# Designing a minibinder for bacteriophage N4 adsorption protein B

A lone proline, set in a loop just ahead of a helix, marks the site studied here on bacteriophage N4 adsorption protein B from Aeoliella. All structures and binding effects below come from computation, not experiment.

Target sequence: MEFGFYLYQRGIITSEQLVEAQMLQSDSKLPLGVLAMESGKLDVRDVLSILRVQSDLPQDRFGDIAVELGLMTRRDLAELLLEQSDRRRRITECLVELDFMTQQQVDEELAAFRRDRERRGSGRVQRVVKKGSTPAEILQQAATR

Starting minibinder sequence: MSEEETKEFVEEVIEEIRELMQEPTSEEVLEFIAALIKYLIDKLAKKGLKELVEKLKRLSKEVYKQIRKAREER

The two are predicted to dock like this:
Amino acid sequence: MEFGFYLYQRGIITSEQLVEAQMLQSDSKLPLGVLAMESGKLDVRDVLSILRVQSDLPQDRFGDIAVELGLMTRRDLAELLLEQSDRRRRITECLVELDFMTQQQVDEELAAFRRDRERRGSGRVQRVVKKGSTPAEILQQAATR
Amino acid sequence: MSEEETKEFVEEVIEEIRELMQEPTSEEVLEFIAALIKYLIDKLAKKGLKELVEKLKRLSKEVYKQIRKAREER
Repeated sequence: MEFGFYLYQRGIITSEQLVEAQMLQSDSKLPLGVLAMESGKLDVRDVLSILRVQSDLPQDRFGDIAVELGLMTRRDLAELLLEQSDRRRRITECLVELDFMTQQQVDEELAAFRRDRERRGSGRVQRVVKKGSTPAEILQQAATR
Repeated sequence: MSEEETKEFVEEVIEEIRELMQEPTSEEVLEFIAALIKYLIDKLAKKGLKELVEKLKRLSKEVYKQIRKAREER
């Protein structure tokens, strides 16, 4: 059971709130410069050099400037764009940003969720109307991308 | 690299960020700067370099003030 659906089942968030958080999660991306530093393709000075150029040429994209300056290849850029596409903000981060939960609530419920998963088989029948597009199915789909 | 070399490097980075921010800077560049500062804070906090972390946190607040101003002017 996914954590977002767990929150919905416990009544902490509504189905509408869960869907809105899942939509925000789907739309968010990590900045390319962060991914480049994490992968070792750029260091801090490289990023600053790119940003200095981008400040003078605000219509040029970070990745294109990096390639034109010779700091990475088009292949490197393509790999970073794929990683950016694969990585998303966590559902918990989206719930906090939308003010549907506080960070404190998230920390408490996440700890409870992990204990509950460790200790149980399913103790209760989920009240599931077998329809498409349930919050669980949406969350499951997002987790596998 | 020594702690003193790390401090010198980070202070050079802070100066370069301040120079970038002296001119009108796009919201996109400011967001990259904010992300860079967060990356540095995470790395320096693991090394226990509290003074540098605090300097970067203050700089981060300045960056976010400019981001908010840029958004209001659009």

The binder has three helices. On helix 1, F9, V13 and L20 lie along the target's V44, R45, L48, L51 and R52. On helix 2, F32, A35, L36 and Y39 cover a nonpolar patch that includes the target's P31, M37 and F62. Each mutant is made from, and compared with, the working design, meaning the best binder so far.

## E16D + A35R

What happens with a shorter acid on helix 1 and an arginine on helix 2?

E16D + A35R is predicted to bind far worse, with no reliable placement on the target. E16 normally pairs with target R45 and rests on L48, while A35 meets target P31. Aspartate may fall short, or arginine may crowd the proline.

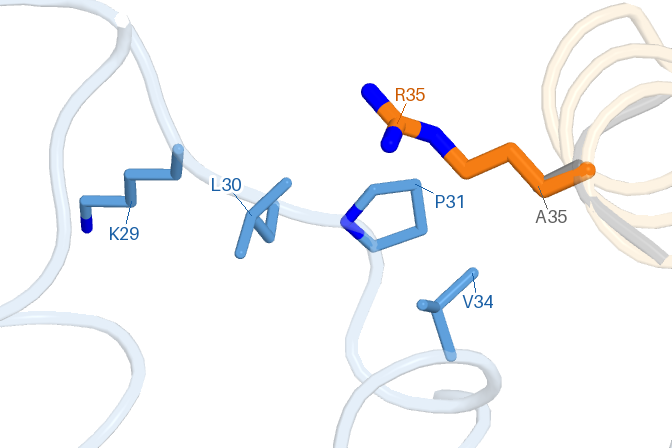
A35R, laid onto the earlier pose near target K29, L30, P31 and V34, with the old side chain gray, the new one orange and the target blue. Only one of the repeated predictions is pictured each time, with dashes for its possible hydrogen bonds; only those that persist from model to model count as bonds in the text.

## I17H + F32M + A35F

Can phenylalanine move one turn along helix 2 while helix 1 takes a histidine?

I17H + F32M + A35F ranks far lower, and its docking is uncertain. It removes the ring lying against target P31, L51 and F62 and puts one where alanine meets P31. I17 only grazes target L48, so the helix 2 mutations seem likelier causes.

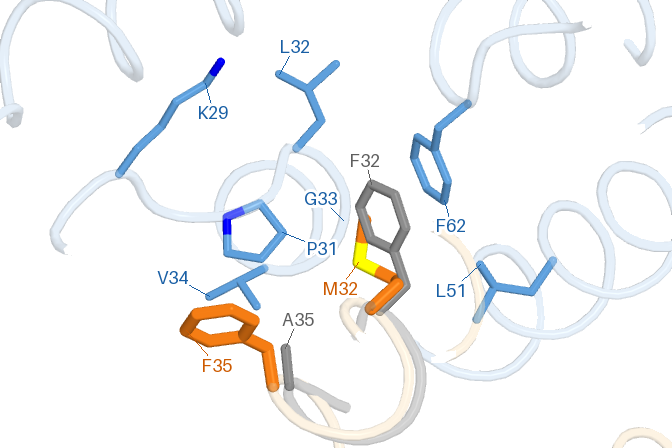
F32M and A35F among target K29, P31, L32, G33, V34, L51 and F62.

## E23K + A45K + Y64H

What does a charge reversal in the loop do, together with two mutations away from the interface?

E23K + A45K + Y64H is a predicted gain and becomes the working design. E23 sits near the like charge of target D56, whereas K23 forms a salt bridge with it. Positions 45 and 64 make no lasting target contact, so turning repulsion into attraction is a plausible explanation, though it is not tested alone.

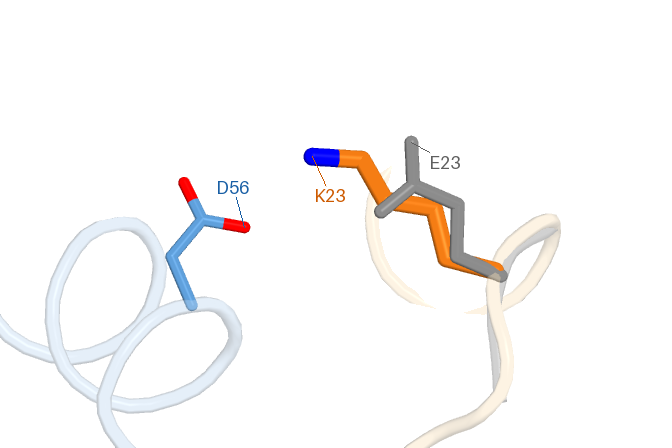
E23K beside target D56.

## E19A + L36I + Y39R

How does the binder fare with a trimmed glutamate and two altered helix 2 contacts?

E19A + L36I + Y39R brings a large predicted loss and no dependable complex. L36 ordinarily nestles among target M37, V44 and L48, and Y39 covers M37. Earlier branching or added charge could disturb this hydrophobic cluster. E19 merely brushes target R52.

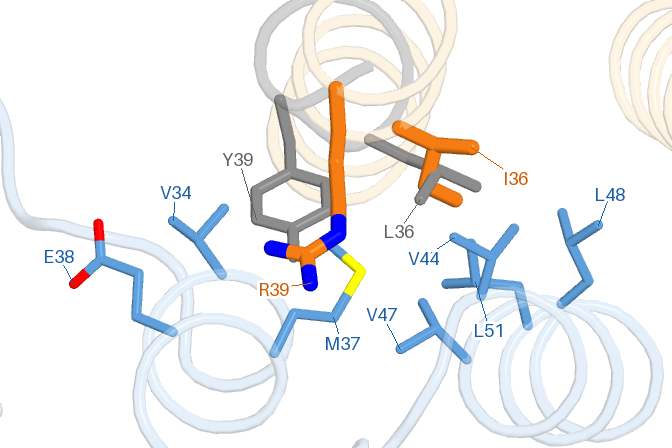
L36I and Y39R with target V34, M37, E38, V44, V47, L48 and L51.

## F9D + I17F + A35L

What if one ring becomes an acid while two nonpolar residues grow?

F9D + I17F + A35L is predicted to be very damaging, and its bound position is unresolved. Aspartate is a poor substitute for F9's broad surface against target V44 and R45, and leucine may not fit beside target P31. The effect of F17 cannot be separated from these.

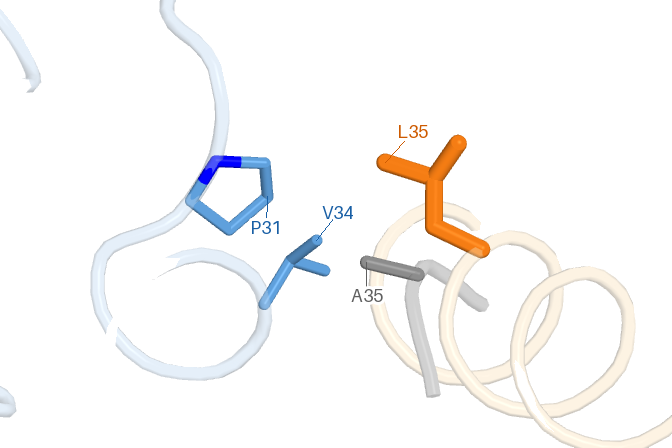
A35L next to target P31 and V34.

## A35I + Y39F

Does a more hydrophobic helix 2 suit the site?

A35I + Y39F ranks far lower, without a trustworthy pose. Phenylalanine retains the ring that Y39 lays on target M37, while isoleucine adds branched bulk facing target P31. Crowding is the simpler inference, although the missing hydroxyl could matter.

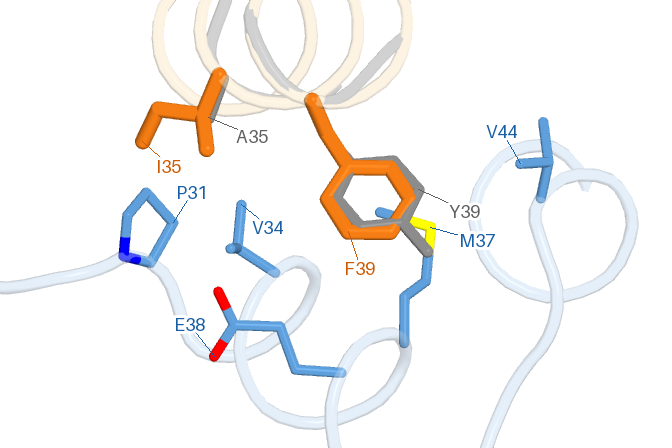
Y39F and A35I, laid onto the earlier pose, with target P31, V34, M37, E38 and V44.

## I17V + E19R + A35G

What follows from two smaller residues and a reversed charge?

I17V + E19R + A35G is predicted to be tolerated, but brings no gain and is not kept. V17 skims target L48 as isoleucine does, and R19 drops a faint contact with target R52. G35 trades packing on target P31 for a light touch on V34, suggesting that alanine's methyl group is dispensable.

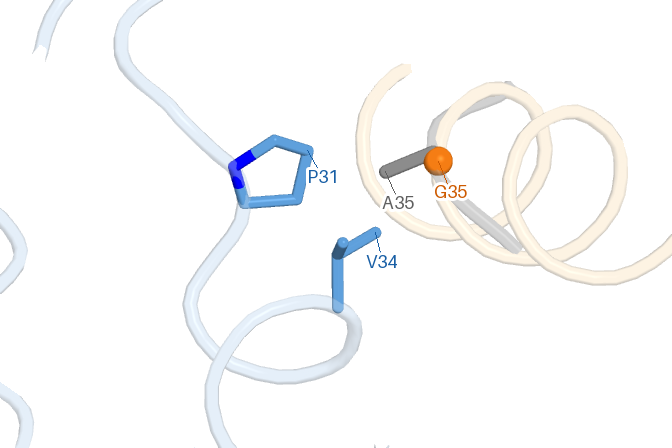
A35G near target P31 and V34, with the old binder laid onto the new pose.

## E16Y + L20Q + E28N

How do a tyrosine and two amides serve at the interface?

E16Y + L20Q + E28N is predicted to bind much worse. In the working design, E16 leans on target L48, L20 on target L51 and R52, and E28 hydrogen-bonds to target Q54. Making position 20 polar may weaken that packing, but no credible complex emerges to show it.

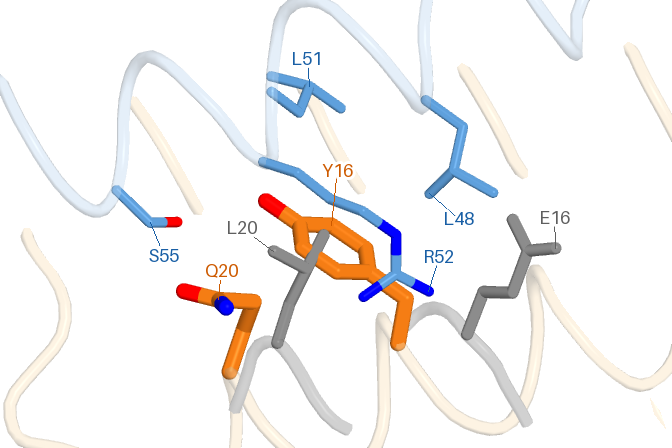
E16Y and L20Q facing target L48, L51, R52 and S55.

## E19Q + L36P

What comes of an amide in helix 1 and a proline in helix 2?

A large predicted loss follows E19Q + L36P, leaving the docking undefined. Proline lacks the backbone NH that a helix needs, and it probably cannot fill leucine's place among target M37, V44 and L48. E19's marginal contact with target R52 seems less important.

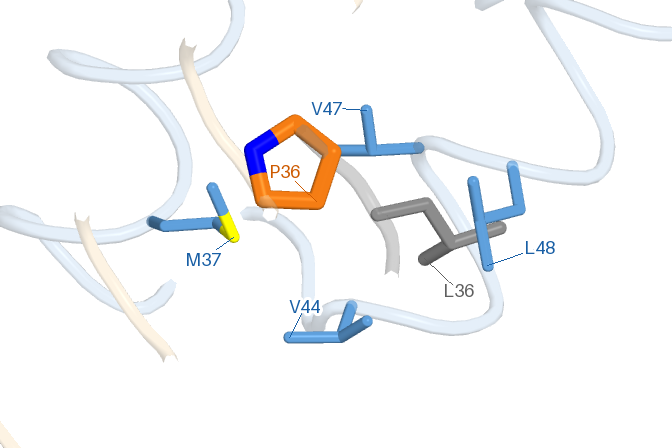
L36P with target M37, V44, V47 and L48.

## E28I + A35I

Can helix 2 take isoleucine at two contact positions?

E28I + A35I ranks much lower. I28 gives up the hydrogen bond to target Q54, while I35 still rests against target P31. The lost bond may contribute, as may extra bulk holding the helix away from the target, but the contacts do not settle which matters.

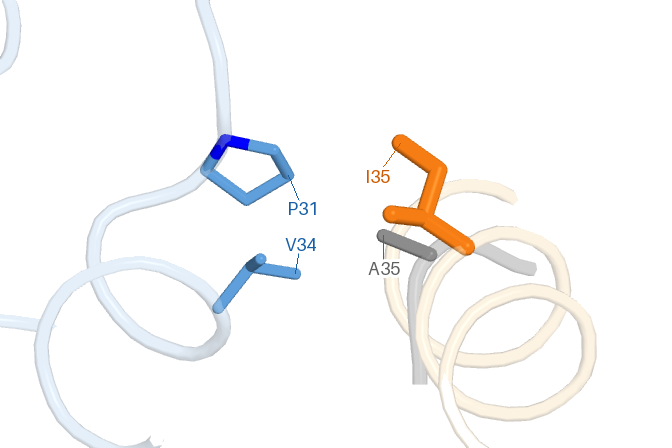
A35I alongside target P31 and V34.

## F9H + L20I + K23I

What about a histidine and two isoleucines across helix 1 and the loop?

F9H + L20I + K23I is predicted to be severely damaging, with no clear binding arrangement. I23 cannot form lysine's salt bridge to target D56. Histidine offers target V44 and R45 a smaller, more polar ring, and I20 changes the shape facing target L51 and R52. Any of these could contribute.

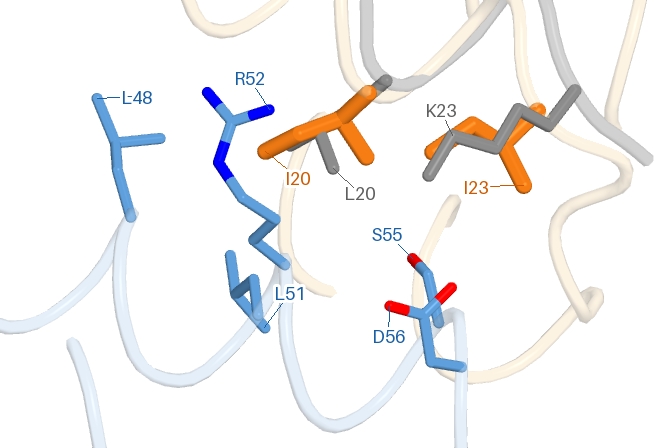
L20I and K23I with target L48, L51, R52, S55 and D56.

## E31Q + F32Q

What do neighboring glutamines do in place of an acid and an aromatic ring?

E31Q + F32Q is predicted to bind far better and becomes the working design. E31 has no steady partner, but Q31 hydrogen-bonds to target E97. Q32 keeps phenylalanine's contacts with target P31, L51 and F62 and adds a hydrogen bond to the backbone of target G33, so this nonpolar pocket appears to accommodate a polar tip.

Elsewhere, binder A35 gains target V34 and binder R71 forms a salt bridge with target E97, although binder E27 now lies near that same acid. Neither mutation can be credited alone.

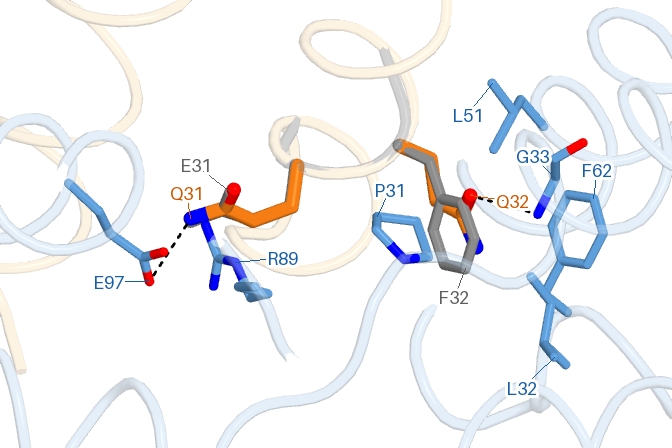
F32Q and E31Q with target P31, L32, G33, L51, F62, R89 and E97, the old binder laid onto the new pose.

## E16N + I33Y

How does a short amide on helix 1 combine with a tyrosine on helix 2?

E16N + I33Y is predicted to bind worse. E16's salt bridge, now with target R52, becomes a hydrogen bond. Y33 engages target L51 more fully than isoleucine does, but binder V13, L20 and E28 lose target V44, L51 and Q54, respectively. The larger ring may be displacing its neighbors.

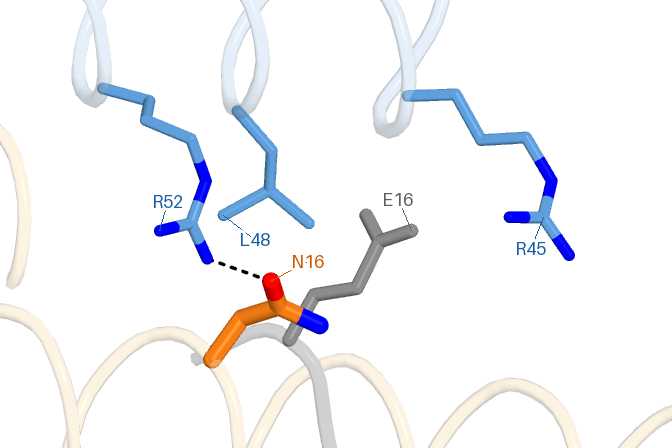
E16N near target R45, L48 and R52.

## A35W + Y39K + R71N

What is the effect of tryptophan and lysine on helix 2, with asparagine on helix 3?

A35W + Y39K + R71N produces a large predicted loss. W35 reaches target L30 as well as P31 and V34, and K39 exchanges packing on target M37 for a salt bridge with target E38. N71 loses arginine's hold on target E97. The new contacts apparently fail to repay those surrendered, or the added bulk.

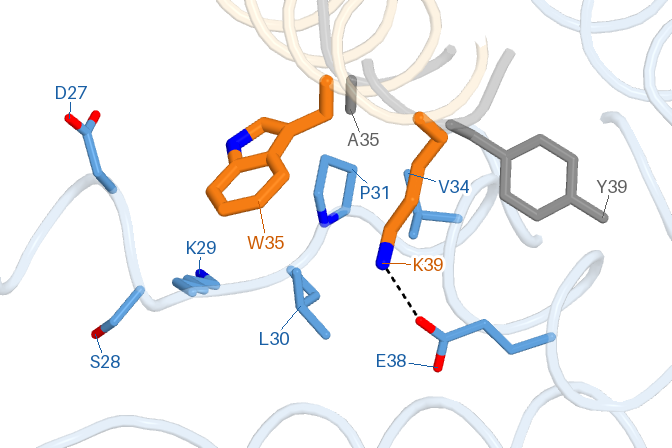
A35W and Y39K with target D27, S28, K29, L30, P31, V34 and E38.

## F9Y + V13F + L36I

Can the hydrophobic contacts change shape while staying largely nonpolar?

F9Y + V13F + L36I ranks far lower. Y9 keeps target R45 but loses V44, while F13 retains valine's partners. I36 stays on target M37 but leaves V44 and L48 for V47. Binder I17 and Y39 gain contacts, and A35 loses target V34. The fit around target V44 seems to depend on shape as well as hydrophobicity.

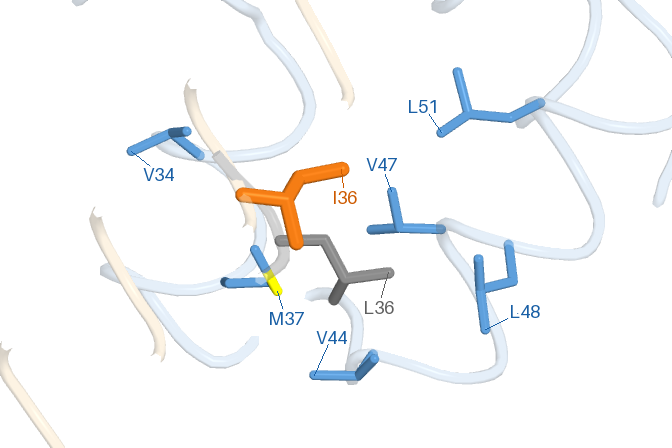
L36I among target V34, M37, V44, V47, L48 and L51.

## E16Q + I33R + Y39K

Does the site favor a more positively charged binder face?

E16Q + I33R + Y39K is predicted to be strongly damaging. Q16 touches target L48 and R52 without a salt bridge, R33 only grazes target L51, and K39 still meets target M37. Binder L36 and L40 add contacts, but V13, E28 and A35 lose target V44, Q54 and P31, respectively. Added positive charge near the target's arginines may shift the interface.

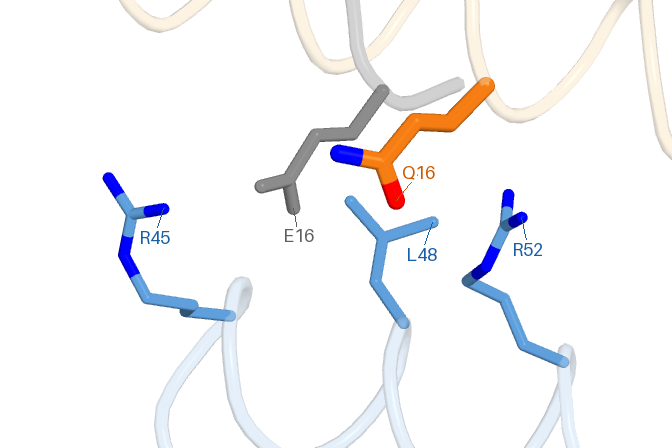
E16Q beside target R45, L48 and R52.

## V10I + E28D

What changes when one side chain gains a carbon and another loses one?

V10I + E28D ranks about the same and is not carried forward. Position 10 has no stable target contact either way. The shorter D28 no longer bonds to target Q54, which suggests that this hydrogen bond contributes little here and points toward A35I as the problem in E28I + A35I.

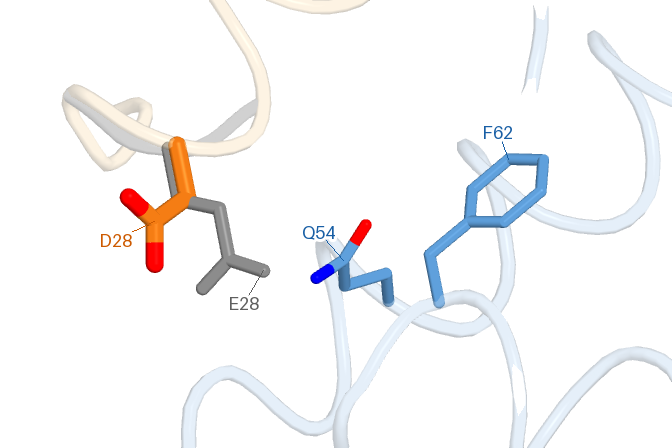
E28D with target Q54 and F62.

## E16A + R74Q

How much do the charges at position 16 and the C-terminus matter?

E16A + R74Q leaves predicted binding essentially unchanged, so the working design stays. A16 still touches target L48 but forfeits the salt bridge to target R52, and position 74 remains without a steady partner. Salt bridges open to water often add little, which may apply here.

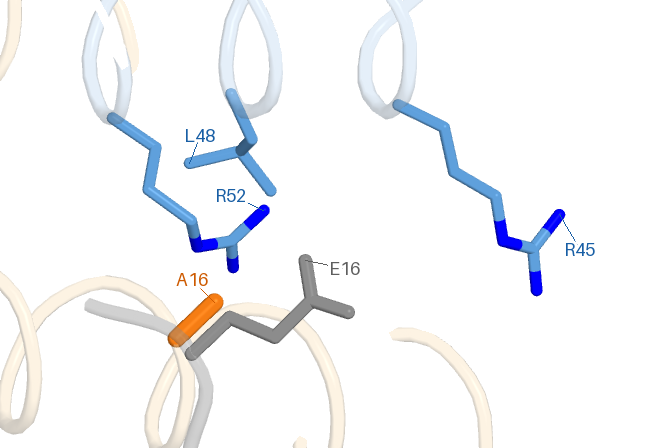
E16A facing target R45, L48 and R52.

## E16A + K69E

And if the same alanine accompanies a charge reversal on helix 3?

E16A + K69E is predicted to be tolerated, without a gain, and is not adopted. A16 again keeps target L48 and loses R52, while neither K69 nor E69 engages the target. The earlier losses involving position 16 therefore probably reflect companion mutations or the particular replacement more than the missing glutamate.

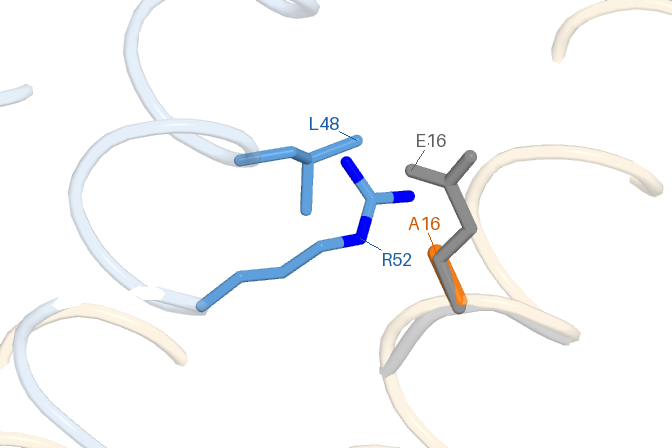
E16A near target L48 and R52, with the old binder laid onto the new pose.

## The final design

The best design carries E23K + E31Q + F32Q + A45K + Y64H. It is predicted to bind far better than the start, with a confidently modelled interface.

Final sequence: MSEEETKEFVEEVIEEIRELMQKPTSEEVLQQIAALIKYLIDKLKKKGLKELVEKLKRLSKEVHKQIRKAREER

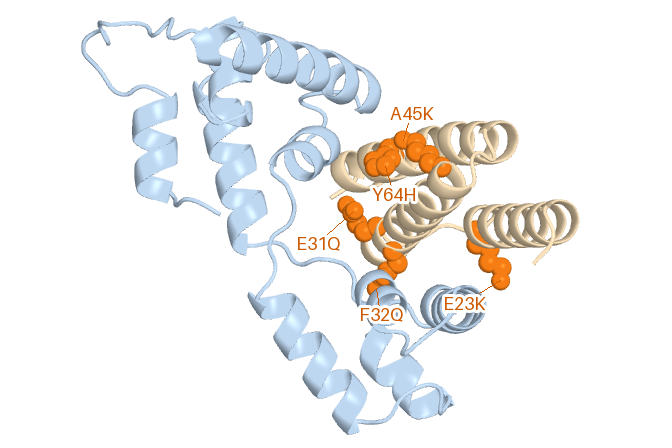
The whole final complex, with the target pale blue, the binder pale orange and side chains that differ from the start as orange spheres.

## What does this target want from a binder?

The predictions favor a closely fitted hydrophobic center. Binder F9, V13 and L36 gather around target V44 and L48, with L20 on target L51 and Y39 on target M37. Aromatic rings at 9 and 39, valine at 13 and leucines at 20 and 36 are the safest choices, although each is only ever changed alongside other positions.

Around this center, they favor matched polar groups: a glutamine at 32 that both packs and bonds to the target's G33 backbone, Q31 and R71 toward target E97, R68 toward target D99, and K23 opposite target D56. The polar bonds made by binder E16 and E28 appear optional.

Binder position 35, facing target P31, is best kept small. Alanine and glycine are accommodated, whereas every mutant with something larger there ranks far lower. The predictions also argue against proline within helix 2, isoleucine at 36, bulky replacements at 33 and positive charge at 39.